# Substitutions in a nanobody against a bacteriophage protein

The target is a bacteriophage protein from Enterobacterales: MFIPTDILRAALLCVAGEKETREYLKGVYITPTHIKATDGRALVMMEHGCEVGNDIDGVFVFDGDIPDEAVEAEMTAIIADGGNWYAVHYDENEKPICSNMLELLDCQYPDFSKVLPPDPEQCDELPMFGAQLLALPYLMFRHGFGPVKFKPYGKRAPCQLLLDPATNHLYGNPFLVIMPLHSNAFELCQEALNEKGI

The starting nanobody, numbered sequentially along its chain, is: QVQLVESGGGLVQAGGSLRLSCAASRSIFSISIMGWYRQAPGKQRELVADILLMGIPNYADSVKGRFTIARDNAKNTAYLQMNSLKPEDTAVYYCNAQIPGIEPESLWGQGTQVTVSS

A model of the two together, with the target as the first chain:
């Protein structure tokens, strides 16, 4: 299976870090048609555009980030060899640059099909978000200048981030959702500072 | 200072049901993935079920179809409904609250015993 390296890199920005104890949150879920990732506060799903007839359907944990050597990689192959799994990154001339070792997890993966409520709640207040979540479109989509439209489903409900047509074309129609903070987020921050004696 | 308060464990016959509850402070619950882990004697602790902030549940294969996890954000409480219990489900069940992010922070309950007799 070949996946655009930029799509894979975007998905990897949405996985949980090394200290996560839930193994399935550290991996990307690759299906015959899509790549999916979540860290529990954000999720992304993208069409990887690989031809039908591939058999890959699994949660893969990468041994680390895609190496800096592969920053300009065009395509990444997800392959099994000798009972091990690899992501091999290729340049625009189909030459291998480097690889990641993968672990294929024996686990279930959350179903994203019902993450959004059927109807948006009417809400006069804008939801609040963590700054790291607001950065995701900039970090994921390397073109940097596309508008992002917020589609909130309520004050404490998921918010879909809608992307520009060029990003949708290049990144397989990203389905990107972030969770808002609690409405008293600034009050909670102040309480935490007080508990630390600051 | 942060506490997770678990309840609902006990002794039950095979095929029976139990409902576990885990209450947390509003400040922790509202930003956490809520979950249940279990540990049988001589075995490693394993994930049973969790539920993301978005309300998306996930289950271990061994409990899928028998157990249901839910979160009540108004009561800051997570529930594990355990149906069709088997002797293999006998374990100490631990509530977990994990704040997601680059460096996730986990909080654990004291554990509640579930014993399924044949």

Every structure and every effect on binding described here comes from computation rather than measurement.

Mutant 1. I99E replaces a hydrophobic CDR3 residue in the starting nanobody, which has no reliable docking pose from which to read contacts. The modelled interaction gets much stronger, and this mutant becomes the incumbent, the best design so far. E99 makes no consistent contact with the target, so direct interactions do not explain the gain.

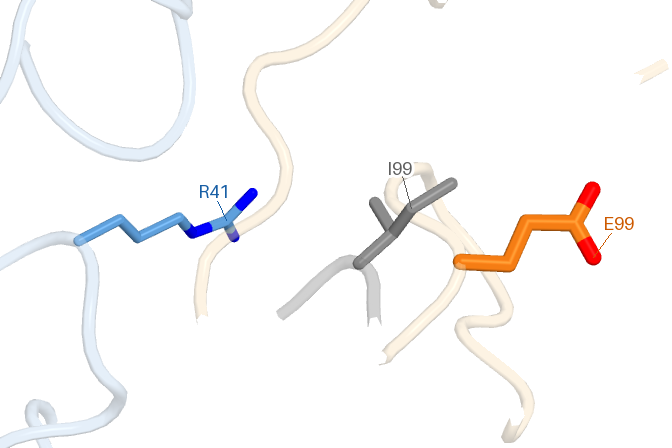
I99E near target R41, with the old side chain gray, the new one orange and target residues blue. These views use one predicted model apiece and draw its polar contacts as dashes; the description keeps to bonds found in a majority of the models.

Mutant 2. I56Y enlarges a CDR2 residue that rests against target P110, D111, F112 and V115. It is predicted to weaken binding sharply, and I56 stays. The complex no longer has a dependable pose, perhaps because this largely nonpolar patch cannot accommodate tyrosine's ring and hydroxyl.

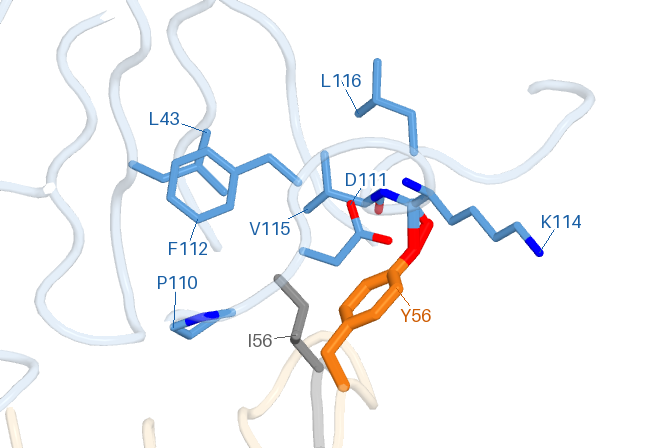
I56Y with target P110, D111, F112 and V115.

Mutant 3. S27L alters a CDR1 serine that only grazes target L188. The mutant is predicted to bind worse and is dropped. Leucine does pack against L188, but the nanobody's I28 loses target L188 and C189, and its R26 loses a salt bridge to target E191. The new contact seems to come at its neighbours' expense.

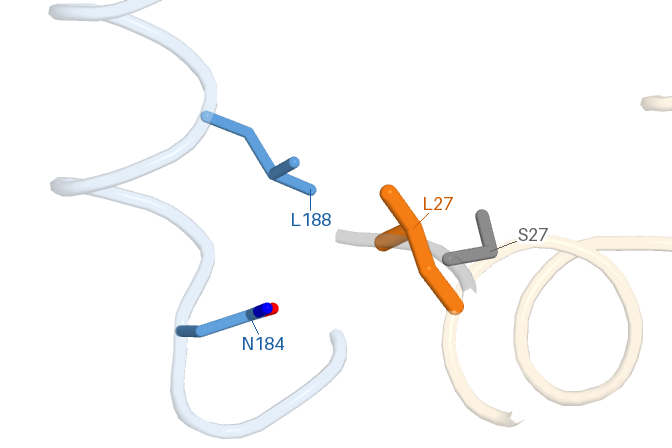
S27L beside target N184 and L188, with the old binder overlaid on the new pose.

Mutant 4. I33V trims a methyl group from a CDR1 residue lying against target R22 and L25. The modelled interaction strengthens, making this the incumbent. Valine keeps the same partners, so the contacts offer no clear reason, though a smaller branched side chain may fit more comfortably.

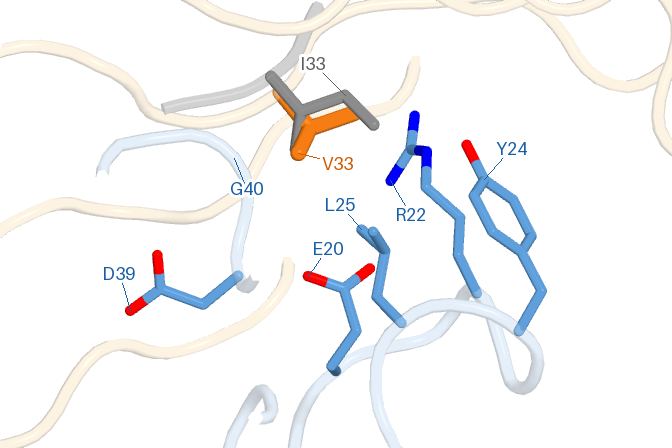
I33V with target R22, Y24 and L25.

Mutant 5. F29L and M54F come together. In CDR1, F29 just brushes target L181, while in CDR2, M54 sits against target G40, R41, A42, L43, V115 and M179. The pair is predicted to strengthen binding, and both are kept. L29 packs against the target helix at A185 and L188, while F54 retains methionine's partners and adds target P158, V177 and I178. Fuller hydrophobic packing may be responsible, but neither substitution can be credited alone.

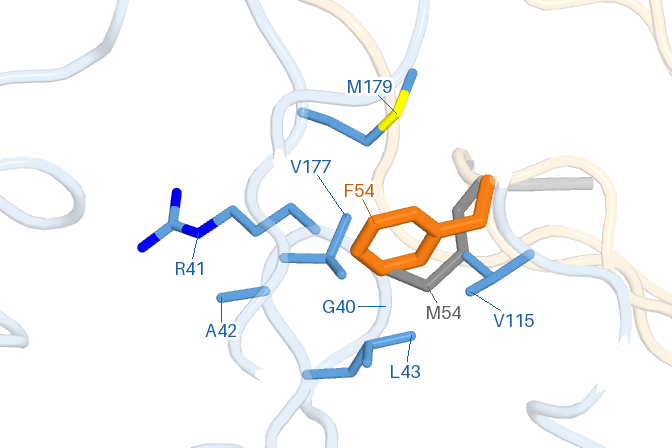
M54F among target G40, R41, A42, L43, V115, V177 and M179.

Mutant 6. Q98D changes a CDR3 glutamine that hydrogen-bonds to the backbone of target K19 and leans on target E20. Predicted binding weakens, so the incumbent stands. D98 gains hydrogen bonds to target T21 and a salt bridge to target R22, but brings its negative charge close to E20. That repulsion, along with the nanobody's L29 losing its helix contacts, may outweigh the new bonds.

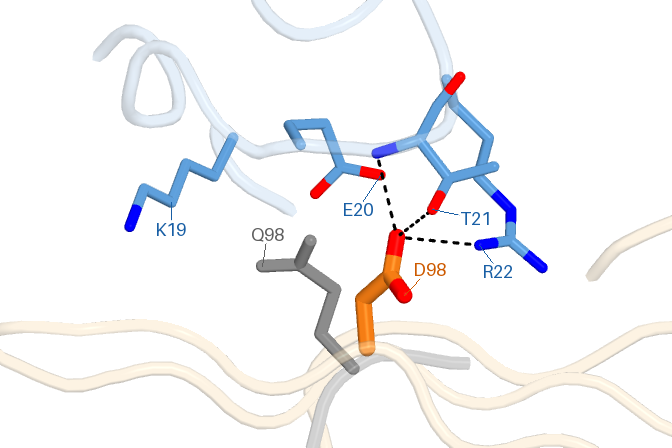
Q98D beside target K19, E20, T21 and R22.

Mutant 7. N58D puts a charge on a CDR2 residue that contacts target Y24, Q108, Y109 and P110 and hydrogen-bonds to the Q108 backbone. The modelled interaction gets weaker, and N58 is retained. Aspartate makes only glancing contact with Y24 and Q108. It lacks asparagine's side-chain hydrogen-bond donor, which plausibly accounts for the lost backbone bond.

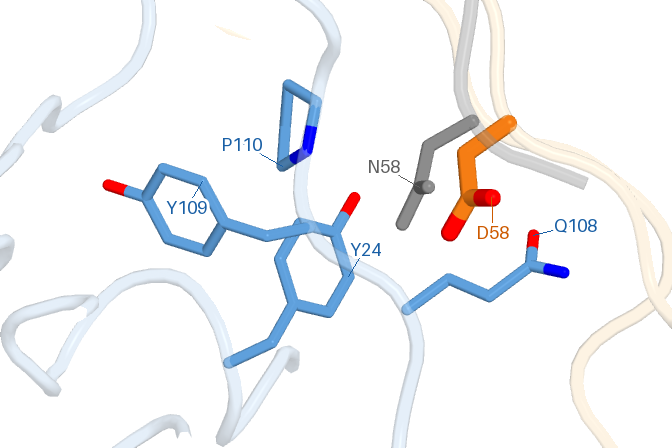
N58D with target Y24, Q108, Y109 and P110.

Mutant 8. I28L, D50S and N58S are combined. I28 now scarcely reaches target L188, D50 in CDR2 forms a salt bridge with target R22 and a hydrogen bond with target Y24, and N58 holds the stretch around target Q108. This mutant is predicted to bind worse and is set aside. S50 keeps the Y24 bond but cannot form the salt bridge, S58 loses the Q108 bond, and L28 stays peripheral. Either polar loss could explain the decline.

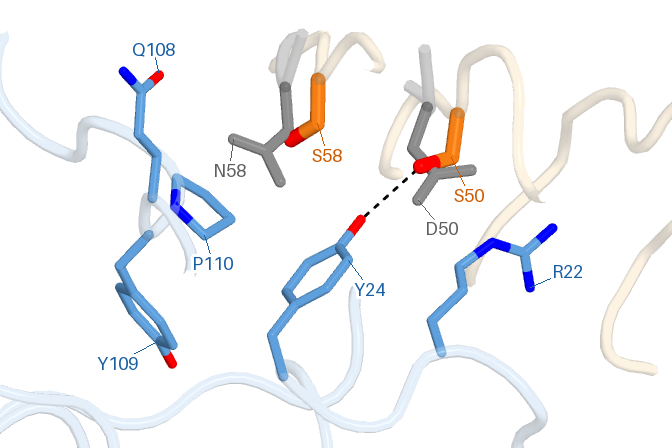
N58S and D50S with target R22, Y24, Q108 and P110.

Mutant 9. F54L shrinks the CDR2 side chain nestled among target G40 to L43, V115, P158 and V177 to M179. Predicted binding is essentially unchanged, and the incumbent keeps F54. Leucine gives up P158, V177 and I178 but holds the rest and gains a backbone hydrogen bond to G40. The pocket apparently accepts a large hydrophobic residue without needing an aromatic ring.

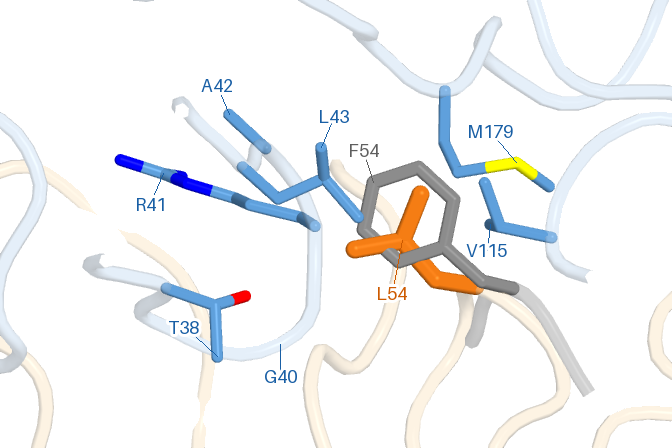
F54L among target G40, R41, A42, L43, V115 and M179.

Mutant 10. N96W and S106E both fall in CDR3, where N96 contacts target T21 and hydrogen-bonds to target R22, and S106 hydrogen-bonds to T21. The modelled interaction becomes far weaker, and neither is kept. No reliable pose remains. Tryptophan may crowd this polar site, or glutamate may be repelled by the nearby target E20, but the effects cannot be separated.

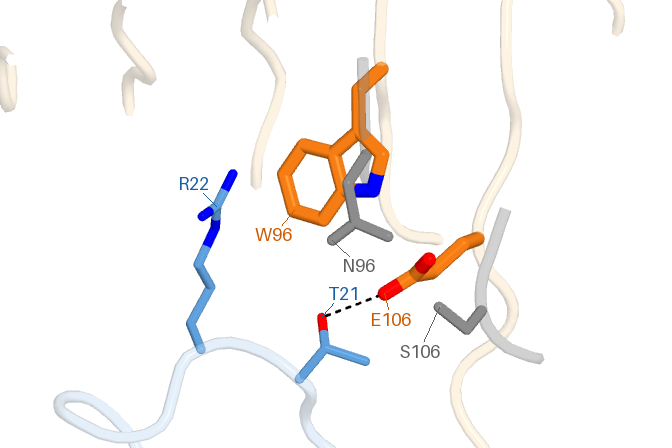
N96W and S106E beside target T21 and R22.

Mutant 11. I28D introduces an acid where CDR1 lightly touches target L188. It is predicted to weaken binding, so I28 stays. D28 hydrogen-bonds to target N184 but lies near target E191, and repulsion from this acidic helix probably costs more than the bond provides.

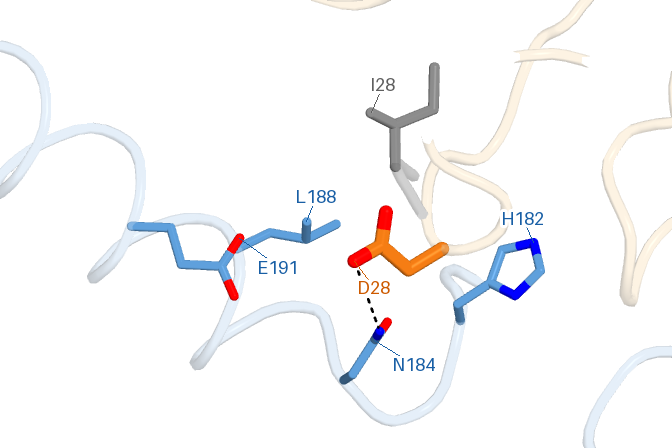
I28D near target N184, L188 and E191, with the old binder overlaid on the new pose.

Mutant 12. G35D, P104I and S106T are made at once. G35 in CDR1 skims target R22, P104 in CDR3 skims target K19, and S106 hydrogen-bonds to target T21. The mutant is predicted to bind much worse and is discarded. D35 forms a salt bridge with R22, I104 remains marginal, and T106 loses the T21 bond. The nanobody's V33 also comes away from target L25, suggesting that a side chain at 35 disturbs the local fit, though the cause is not isolated.

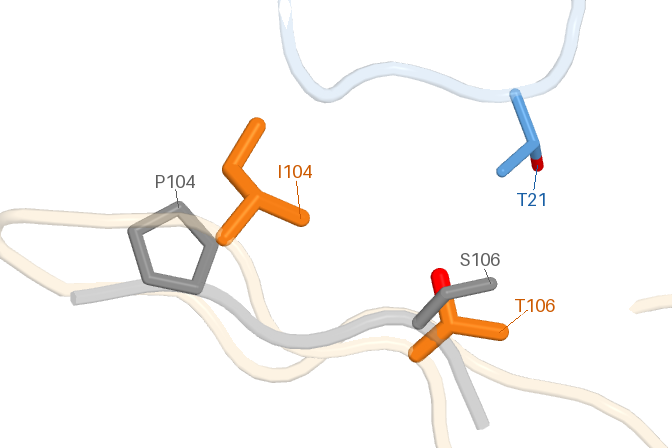
S106T and P104I near target T21.

Mutant 13. Q98N, P100E and S106N reshape CDR3. Beforehand, Q98 engages target K19 and E20, P100 has no lasting contact, and S106 bonds to target T21. The modelled interaction gets stronger, and all three enter the incumbent. N98 hydrogen-bonds to E20, and N106 to the K19 backbone. E100 reaches target A16, D39 and R41 and bonds to the backbone of target G17, despite lying near the acidic E20 and D39. A broader hold on this loop probably helps, although individual contributions are unknown.

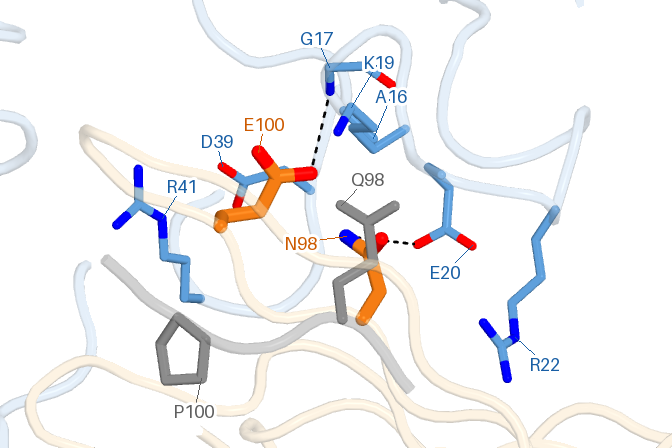
P100E and Q98N with target A16, G17, K19, E20, D39 and R41, with the old binder overlaid on the new pose.

Mutant 14. D50L and L53R alter CDR2, where D50 pairs with target R22 and Y24, and L53 packs against target R41 and M179 while bonding to target G40 through its backbone. Predicted binding weakens greatly, leaving the incumbent in place. The model finds no trustworthy pose. Leucine cannot supply D50's salt bridge, and arginine would place a positive charge beside R41, so either could be responsible.

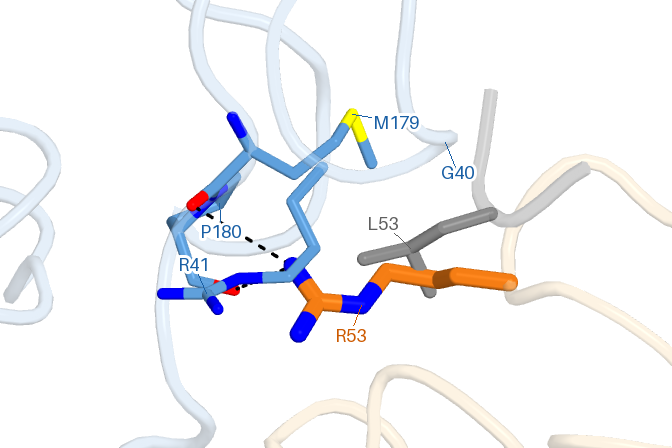
L53R with target G40, R41, M179 and P180.

Mutant 15. I28V shortens a CDR1 residue that now packs against target L188 and C189. The modelled interaction stays about the same, and I28 remains. Valine only brushes target H182 and L188, while the nanobody's S27 and L29 pick up helix contacts that may compensate.

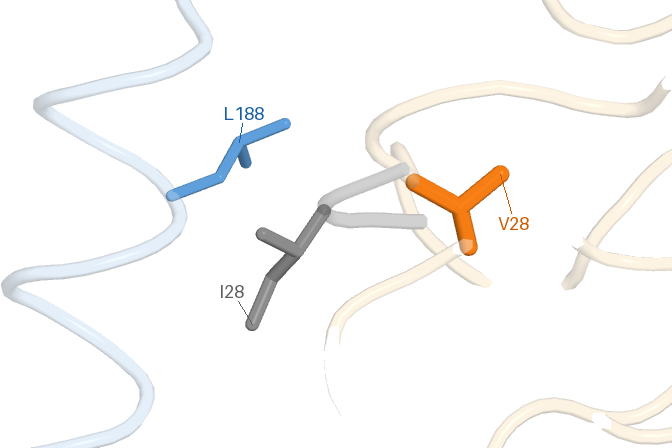
I28V beside target L188, with the old binder overlaid on the new pose.

The best design is mutant 13, which carries F29L, I33V, M54F, Q98N, I99E, P100E and S106N. It has a confidently modelled interface and is predicted to bind far better than the starting nanobody.

Its sequence is: QVQLVESGGGLVQAGGSLRLSCAASRSILSISVMGWYRQAPGKQRELVADILLFGIPNYADSVKGRFTIARDNAKNTAYLQMNSLKPEDTAVYYCNANEEGIEPENLWGQGTQVTVSS

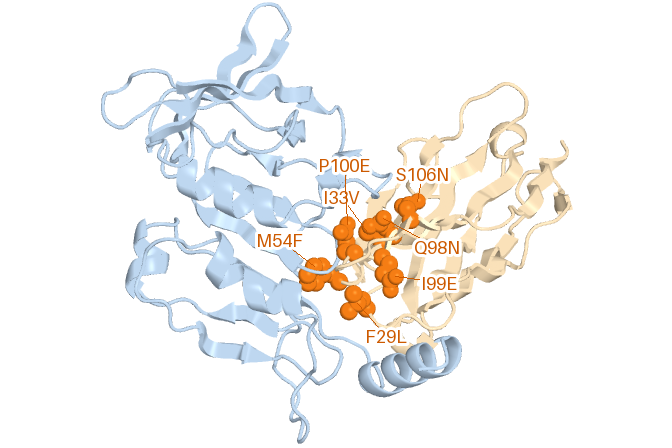
The final complex, with the target pale blue, the nanobody pale orange and side chains that differ from the start as orange spheres.

The predictions favor a hydrophobic CDR2 against the target surface formed by G40 to L43, P110, V115 and M179. That means leucine at nanobody position 53, phenylalanine or leucine at 54, and isoleucine rather than tyrosine at 56. Around target R22, Y24 and L25, they favor a compact valine at 33, aspartate at 50 and neutral asparagine at 58.

Along target G17 to R22, the preferred CDR3 offers hydrogen bonds from asparagines at 96, 98 and 106 and glutamate at 100, with the caveat that these positions were mostly varied in groups. Glutamate at 99 brings a large predicted gain without a clear contact. At the target helix, the favored CDR1 has R26 facing E191 and E195, serine at 27, and isoleucine or valine at 28.

The predictions argue against aspartate at nanobody positions 28, 58 and 98 and, less certainly, against crowding 35 or 96, removing the acid at 50, or placing arginine at 53. An added salt bridge or packing contact is not enough to improve predicted binding if the surrounding fit suffers.